# Substitutions in a minibinder against ApaG

The target is the Co2+/Mg2+ efflux protein ApaG from Bacteroidota.

Target sequence: MKLARQISSIQVSAKVEYLFAQSIPDQHQFVFKYTISIFNGSLEYITIWSREWTITDAVGKTLFVKGAGIVGQTPCIAPGSTHTYSSFCNFSTEWGRMRGCYWATDASGASVKIDIPAFLLHSVALLN

Starting binder sequence: MTEEEISKEIKKRVKELEKIVKSGDEIKLNKKGHEFFDFAGEQNSEKARKAAIYVANLLEPLY

Structure prediction before any mutation:
């Protein structure tokens, strides 16, 4: 088992867009675009090698994802820089949640775990 | 675009996406996936919506 340090100076945020024109609610198909921003607030280069997701719909049905890279890339993020990417997902319910982590290495080659805080995906804009 | 033109363009793009999935080229898959969703969102077409759902499922490797 490989030990990985946590780095709180790396911050992950998400923006979600419901794709109304690409969804079919009457057939329980809700498509979302999520955009992830990974800010490296540390003093070191951080290279991301893999991701894990826990994706849960409104009725508790859960999908676990583990995969190499992020959208086919292993980005190296400089100190003070942000890496941004977008992807898509399809839910059978009007809303769901995503959470997870990235696995990375620091400049010395040591393993780093970057948490992805849970974020909501909802077909109706949440106001207030 | 006419419904015939939309249908032909969907078939072309979906065929390309399916080949990319088989190739394992995730960078190209993500790029072409974004282009497909942009195209589909510009149409007022049920066929484009159904194709977008199919494509969303093809992109599962990118989650």
């Amino acid at each position: 088992m490989k030990l990985a340090r946590q780095i709180s100076s790396i911050q992950v945020s998400a923006k979600v867009e419901y794709l109304f024109a690409q969804s079919i609610p009457d057939q329980h198909q809700f498509v979302f675009k999520y955009t992830i921003s990974i800010f490296n607030g540390s003093l070191e280069y951080i290279t991301i090698w893999s991701r894990e997701w826990t994706i849960t719909d409104a009725v508790g049905k859960t999908l676990f994802v583990k995969g190499a890279g992020i959208v086919g890339q292993t980005p190296c993020i400089a100190p003070g820089s942000t890496h941004t990417y977008s992807s898509f997902c399809n839910f059978s319910t009007e809303w769901g949640r995503m959470r997870g982590c990235y696995w990375a290495t620091d400049a010395s080659g040591a393993s780093v775990k970057i948490d992805i805080p849970a974020f909501l995906l909802h077909s109706v804009a949440l106001l207030n | 675009m006419t419904e015939e033109e939309i249908s032909k363009e969907i078939k072309k793009r979906v065929k390309e996406l399916e080949k990319i999935v088989k190739s394992g080229d995730e960078i190209k898959l993500n790029k072409k996936g974004h282009e497909f969703f942009d195209f589909a969102g510009e149409q007022n077409s049920e066929k484009a919506r159904k194709a977008a759902i199919y494509v969303a499922n093809l992109l599962e490797p990118l989650y």

All structures and binding effects here are model predictions, and experiments might show something different.

## I27→A and F37→I

The starting design is the first template. In its helix 2, I27 lies against target G72 and Q73, while F37 contacts target Q22, V31 and F88. With I27→A and F37→I, predicted affinity decreases relative to the template. A27 only grazes the target, I37 loses target V31, and binder E26 loses its hydrogen bond to target G72. Either smaller side chain could be responsible.

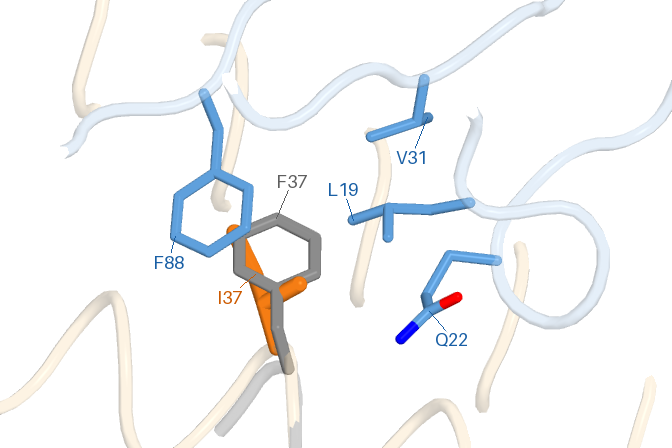
Binder F37→I, with the old side chain gray, the new one orange, and target L19, Q22, V31 and F88 blue. Here and below, any dashes link polar atoms that lie close in one sampled model; the description keeps to bonds found in a majority of the models.

## R49→I

Binder R49, in helix 3, touches target A21 and I24 and hydrogen-bonds to the A21 backbone. R49→I registers as a large loss for predicted binding. The variant cannot be placed reliably on the target, possibly because isoleucine lacks arginine's reach and hydrogen-bond donors.

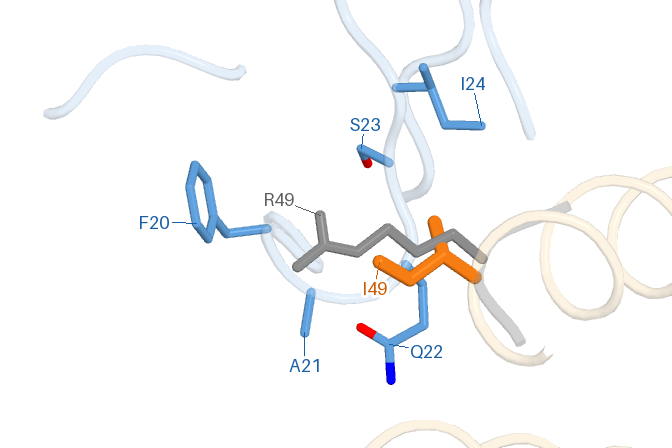
Binder R49→I beside target F20 through I24.

## R49→Y

Tyrosine now replaces the same arginine beside target A21 and I24. Under R49→Y, interaction with the target is expected to be strongly disfavoured. No dependable binding mode emerges. Tyrosine can donate a hydrogen bond, but its rigid ring probably cannot present it as flexible arginine does.

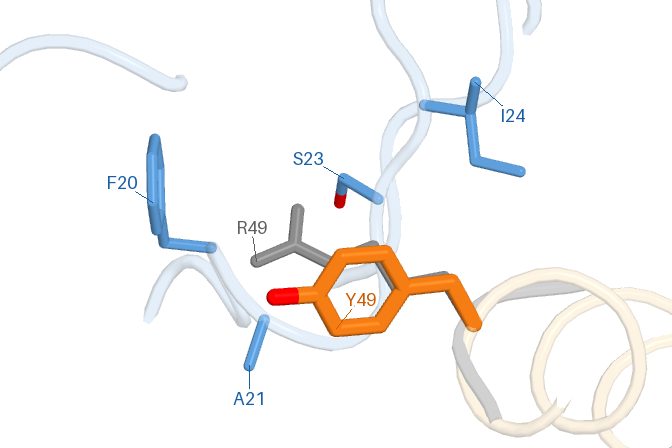
Binder R49→Y with target F20, A21, S23 and I24.

## I53→V

Binder I53, in helix 3, rests against target I24 and Q29. With I53→V, computed affinity roughly matches that of the template, which keeps I53. Valine preserves both contacts and binder K50 gains one with target I24, suggesting that the missing methyl group is dispensable.

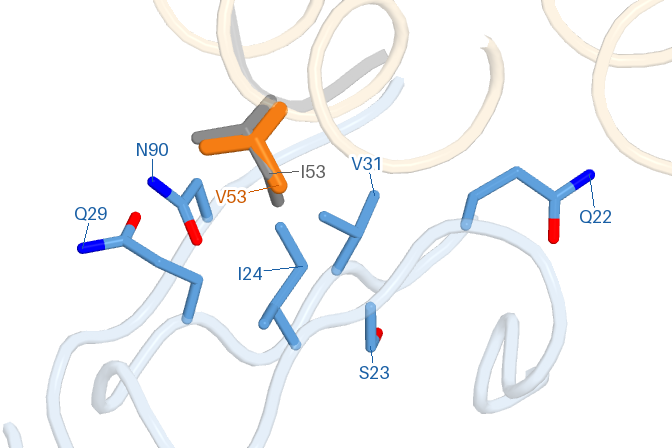
Binder I53→V near target I24, Q29 and V31.

## I27→Y and F37→R

These helix 2 substitutions alter the contacts of binder I27 with target G72 and Q73, and of binder F37 with target Q22, V31 and F88. The pair amounts to a large predicted loss for binding. The bound arrangement is uncertain. A charge beside hydrophobic V31 and F88 may be costly, although the bulky tyrosine could also contribute.

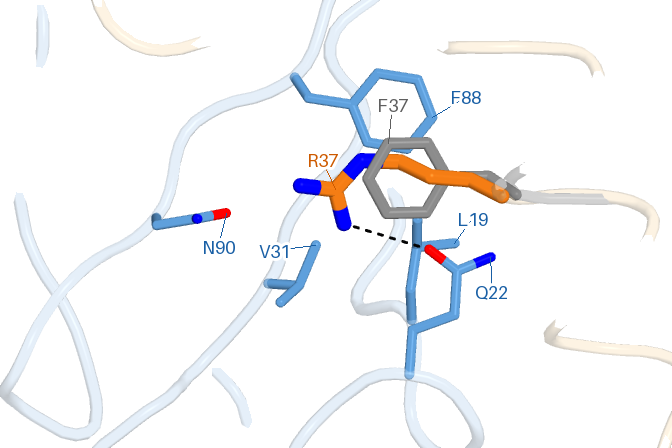
Binder F37→R facing target Q22, V31 and F88.

## N30→M and N57→R

Binder N30, in helix 2, touches target V71, and binder N57, in helix 3, hydrogen-bonds to target N90. Under this variant, the modelled interaction is strongly disfavoured, and no reliable complex forms. Both replacements are longer than asparagine and might crowd the interface, but their effects cannot be separated.

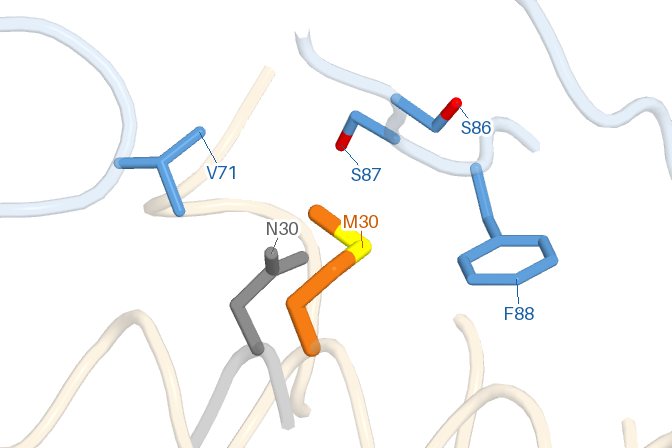
Binder N30→M near target V71, S86, S87 and F88.

## L62→E

Binder L62, at the end of helix 3, also contacts target V71. With L62→E, predicted affinity falls far below that of the template. The binder's placement is unresolved, but a likely cause is the cost of stripping water from a carboxylate beside a nonpolar valine.

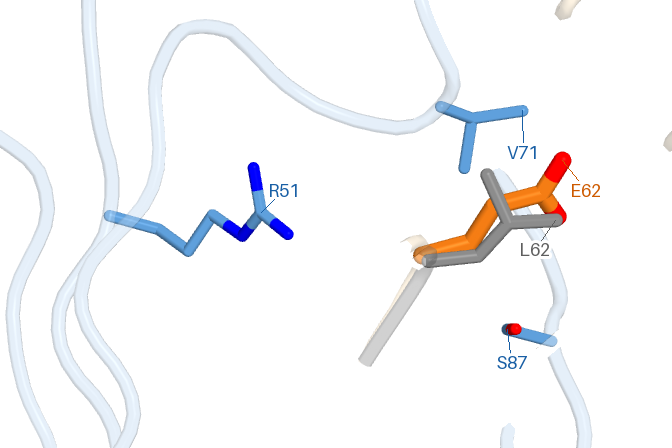
Binder L62→E with target R51, V71 and S87.

## I27→E and N57→L

Binder I27 meets the target loop at G72 and Q73, while binder N57 hydrogen-bonds to target N90. Together, the substitutions are a loss for computed binding. E27 gains a hydrogen bond to target Q73, but L57 cannot keep the one to N90, and binder E26 releases target G72. The new bond apparently fails to offset these losses.

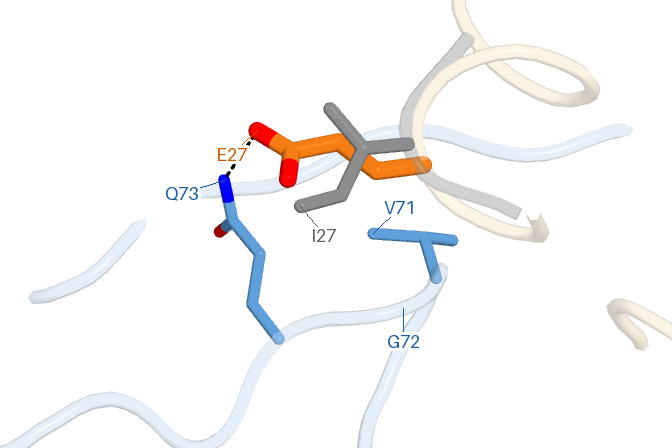
Binder I27→E beside target V71, G72 and Q73.

## N30→Q and Y63→F

Binder N30 touches target V71. The binder's terminal loop residue, Y63, contacts target L63, V65, F88 and C89, hydrogen-bonding through its backbone to target R51 and W53 and through its hydroxyl to the N90 backbone. With both replaced, interaction is predicted to be strongly disfavoured. No trustworthy structure results, and either the missing hydroxyl or the longer amide could be the cause.

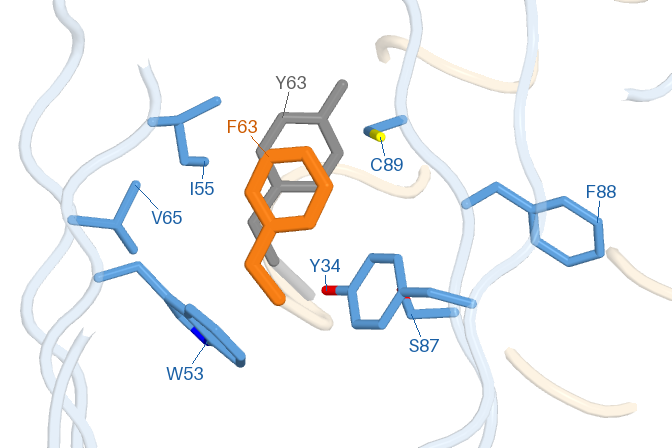
Binder Y63→F among target W53, V65, F88 and C89.

## N57→K and E60→K

In helix 3, binder N57 hydrogen-bonds to target N90, and binder E60 grazes target L63. With lysine at both positions, predicted affinity increases, and the variant becomes the template. K57 only brushes target Q29 and N90, and K60 remains marginal, so the contacts do not explain the gain. The more positive overall charge may play a part.

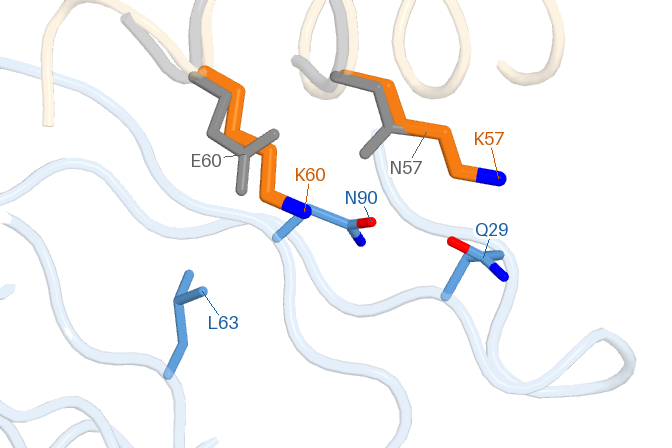
Binder N57→K and E60→K with target Q29, L63 and N90.

## K60→F

Binder K60 makes only glancing contact with target L63. K60→F is a gain for modelled binding and is carried forward. The ring lies against target strand residues L63 and V65, and binder L62 adds a backbone hydrogen bond to target S87, although binder Y63 leaves target L63. Covering this nonpolar patch probably accounts for the benefit.

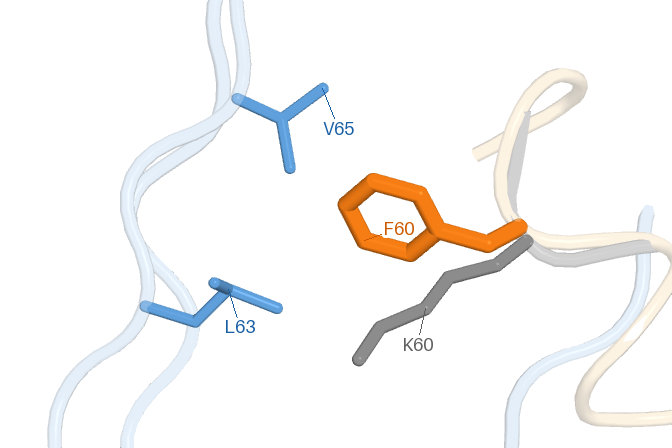
Binder K60→F beside target L63 and V65.

## F37→N and K57→R

Binder F37 sits against target Q22, V31 and F88, while binder K57 skims target Q29 and N90. Under this variant, interaction is expected to be strongly disfavoured, with no well-defined complex. Small, polar asparagine probably covers V31 and F88 poorly, though an effect of R57 cannot be excluded.

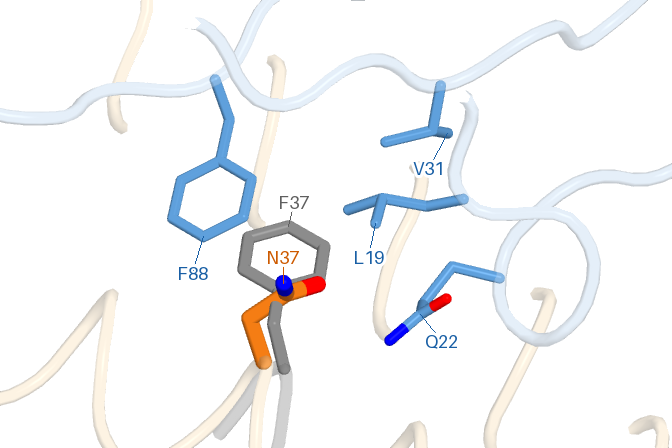
Binder F37→N facing target L19, Q22, V31 and F88.

## R49→H and I53→F

In the current template, binder R49 hydrogen-bonds to the backbone of target F20 and S23, and binder I53 contacts target I24 and Q29. With both substitutions, computed affinity decreases sharply. The binding geometry is uncertain. Histidine may be too short for those bonds, in line with the other R49 variants, and phenylalanine may be too bulky.

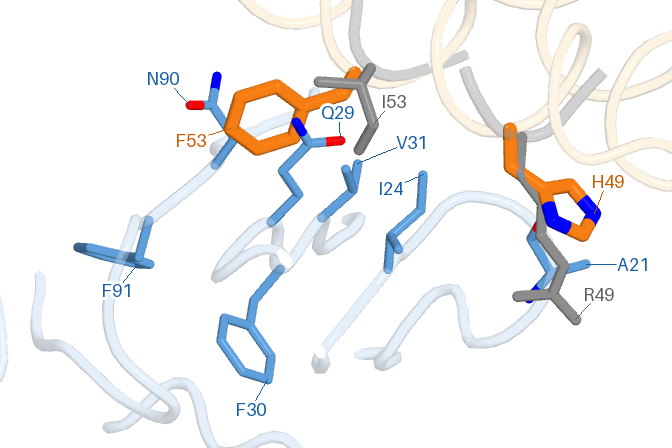
Binder R49→H and I53→F near target A21, I24, Q29 and V31.

## N30→H and Y63→F

Binder N30 adjoins target V71, while binder Y63 now contacts target I55, V65 and C89 and hydrogen-bonds to target R51 and N90. This pair is a large loss for predicted binding and yields no reliable placement. Because Y63→F again accompanies a change at N30, the cost of removing the hydroxyl remains unknown.

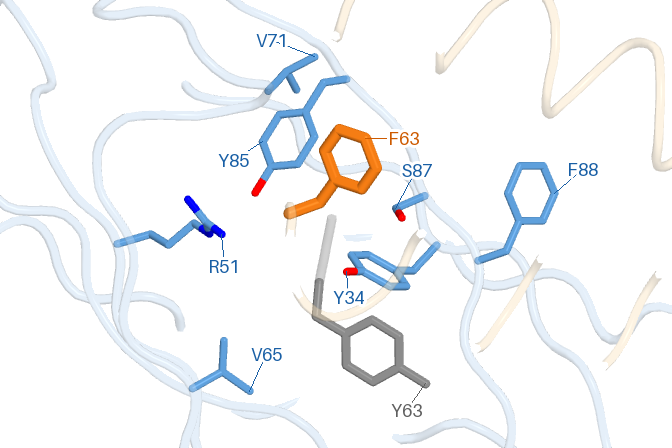
Binder Y63→F with target Y34, R51, V65 and F88.

## N30→S

Binder N30, next to target V71, is now changed alone. Under N30→S, the modelled interaction is strongly disfavoured. Serine scarcely reaches target V71 and S86, while binder L59 gains contact with target F88. These modest shifts do not fully explain so large an effect, but asparagine's particular size and polarity appear to matter.

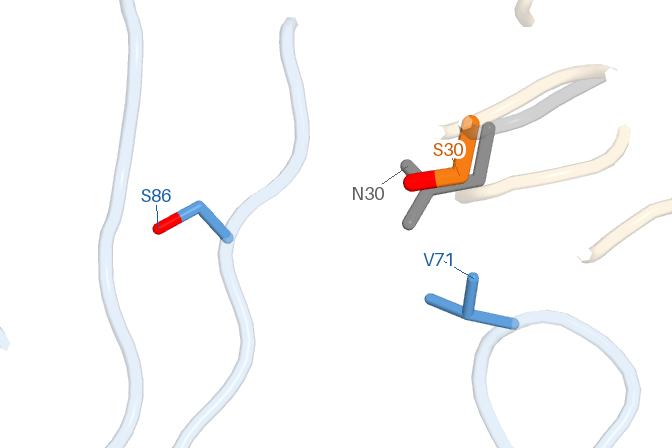
Binder N30→S beside target V71 and S86.

## F37→I and Y63→L

Binder F37 contacts target Q22, V31 and F88, and the side chain of binder Y63 reaches target I55, V65, C89 and N90. With these substitutions, predicted affinity decreases relative to the template. I37 again loses target V31. The new leucine touches target Y34 and V65 but cannot bond to N90, and binder L62 loses target V71 and S87. A looser C-terminal attachment may contribute.

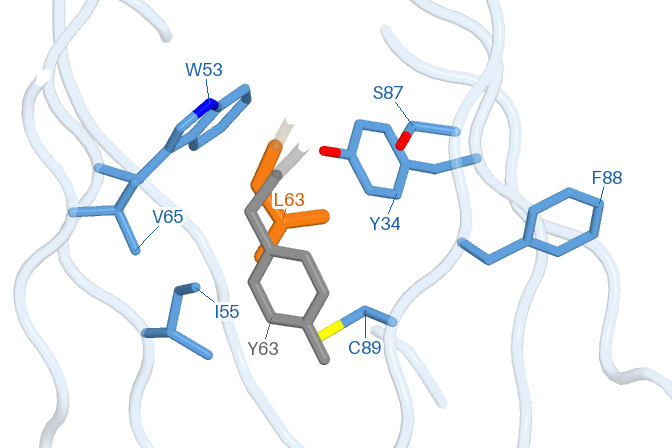
Binder Y63→L among target Y34, I55, V65 and C89.

## F37→M and Y63→R

The same binder residues change: F37, beside target Q22, V31 and F88, and Y63, bonded to target R51 and N90. The combination is a gain for computed binding and becomes the template. M37 keeps target Q22 and F88 but not V31, and binder L59 gains target F88. R63 retains target R51 and C89 and hydrogen-bonds to N90. Flexible, nonpolar methionine and a long hydrogen-bond donor plausibly suit these sites, but neither can be credited alone.

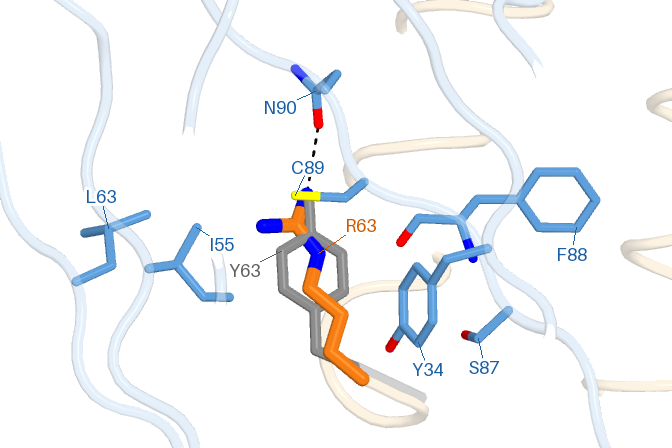
Binder Y63→R near target F88, C89 and N90.

## K50→Q and I53→L

In helix 3, binder K50 lightly touches target I24 and Q27, and binder I53 lies against target I24 and Q29. Under this variant, interaction is predicted to be disfavoured. L53 keeps the same partners and Q50 settles against target I24, so the contacts offer no clear explanation. Position 53 may prefer the β-branched shape shared by isoleucine and valine.

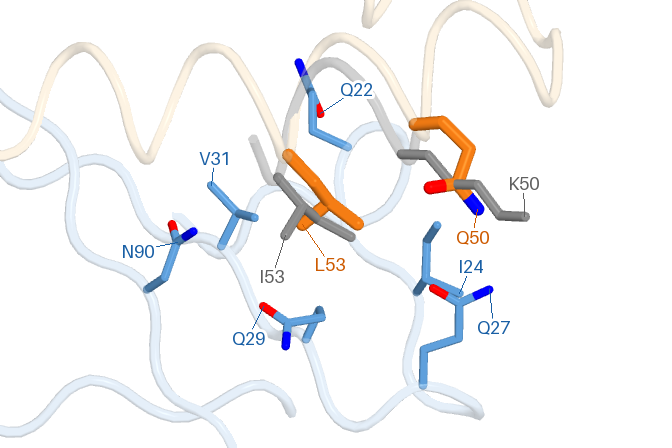
Binder K50→Q and I53→L with target I24, Q27 and Q29.

## Final design: F37→M, N57→K, E60→F and Y63→R

The best design carries these four substitutions and is predicted to bind far better than the starting one, with a confidently modelled interface.

Final sequence: MTEEEISKEIKKRVKELEKIVKSGDEIKLNKKGHEFMDFAGEQNSEKARKAAIYVAKLLFPLR

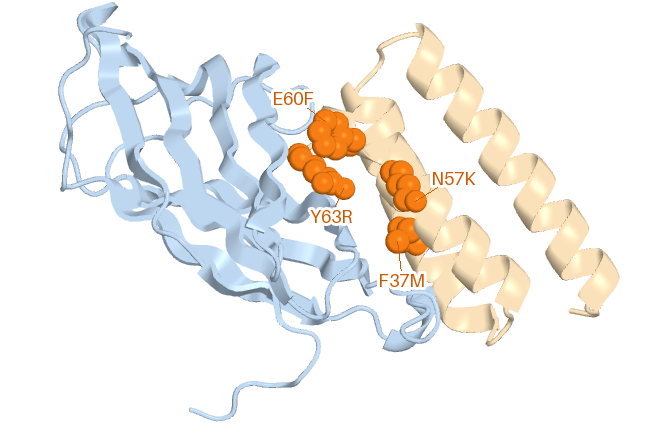
The final complex, with the target pale blue, the binder pale orange, and side chains that differ from the start as orange spheres.

## What the predictions favour

The predictions favour arginine at binder position 49, donating hydrogen bonds to the target backbone around F20 to S23, with asparagine at 30 and leucine at 62 beside target V71. Every single substitution tried at these positions is very costly. Position 60 benefits from phenylalanine near target V65, and position 53 accepts isoleucine or valine against target I24 and Q29.

Paired substitutions give less certain guidance. They support isoleucine at binder position 27 against target G72 and Q73, methionine or phenylalanine at 37 against target Q22 and F88, and lysine at 57. At 63 they support arginine or tyrosine, each able to hydrogen-bond to target N90.

The changes to avoid are replacing binder R49 or N30 and placing an acid at 62. More tentatively, the predictions also disfavour strongly polar side chains at 37, arginine at 57, and purely nonpolar side chains at 63.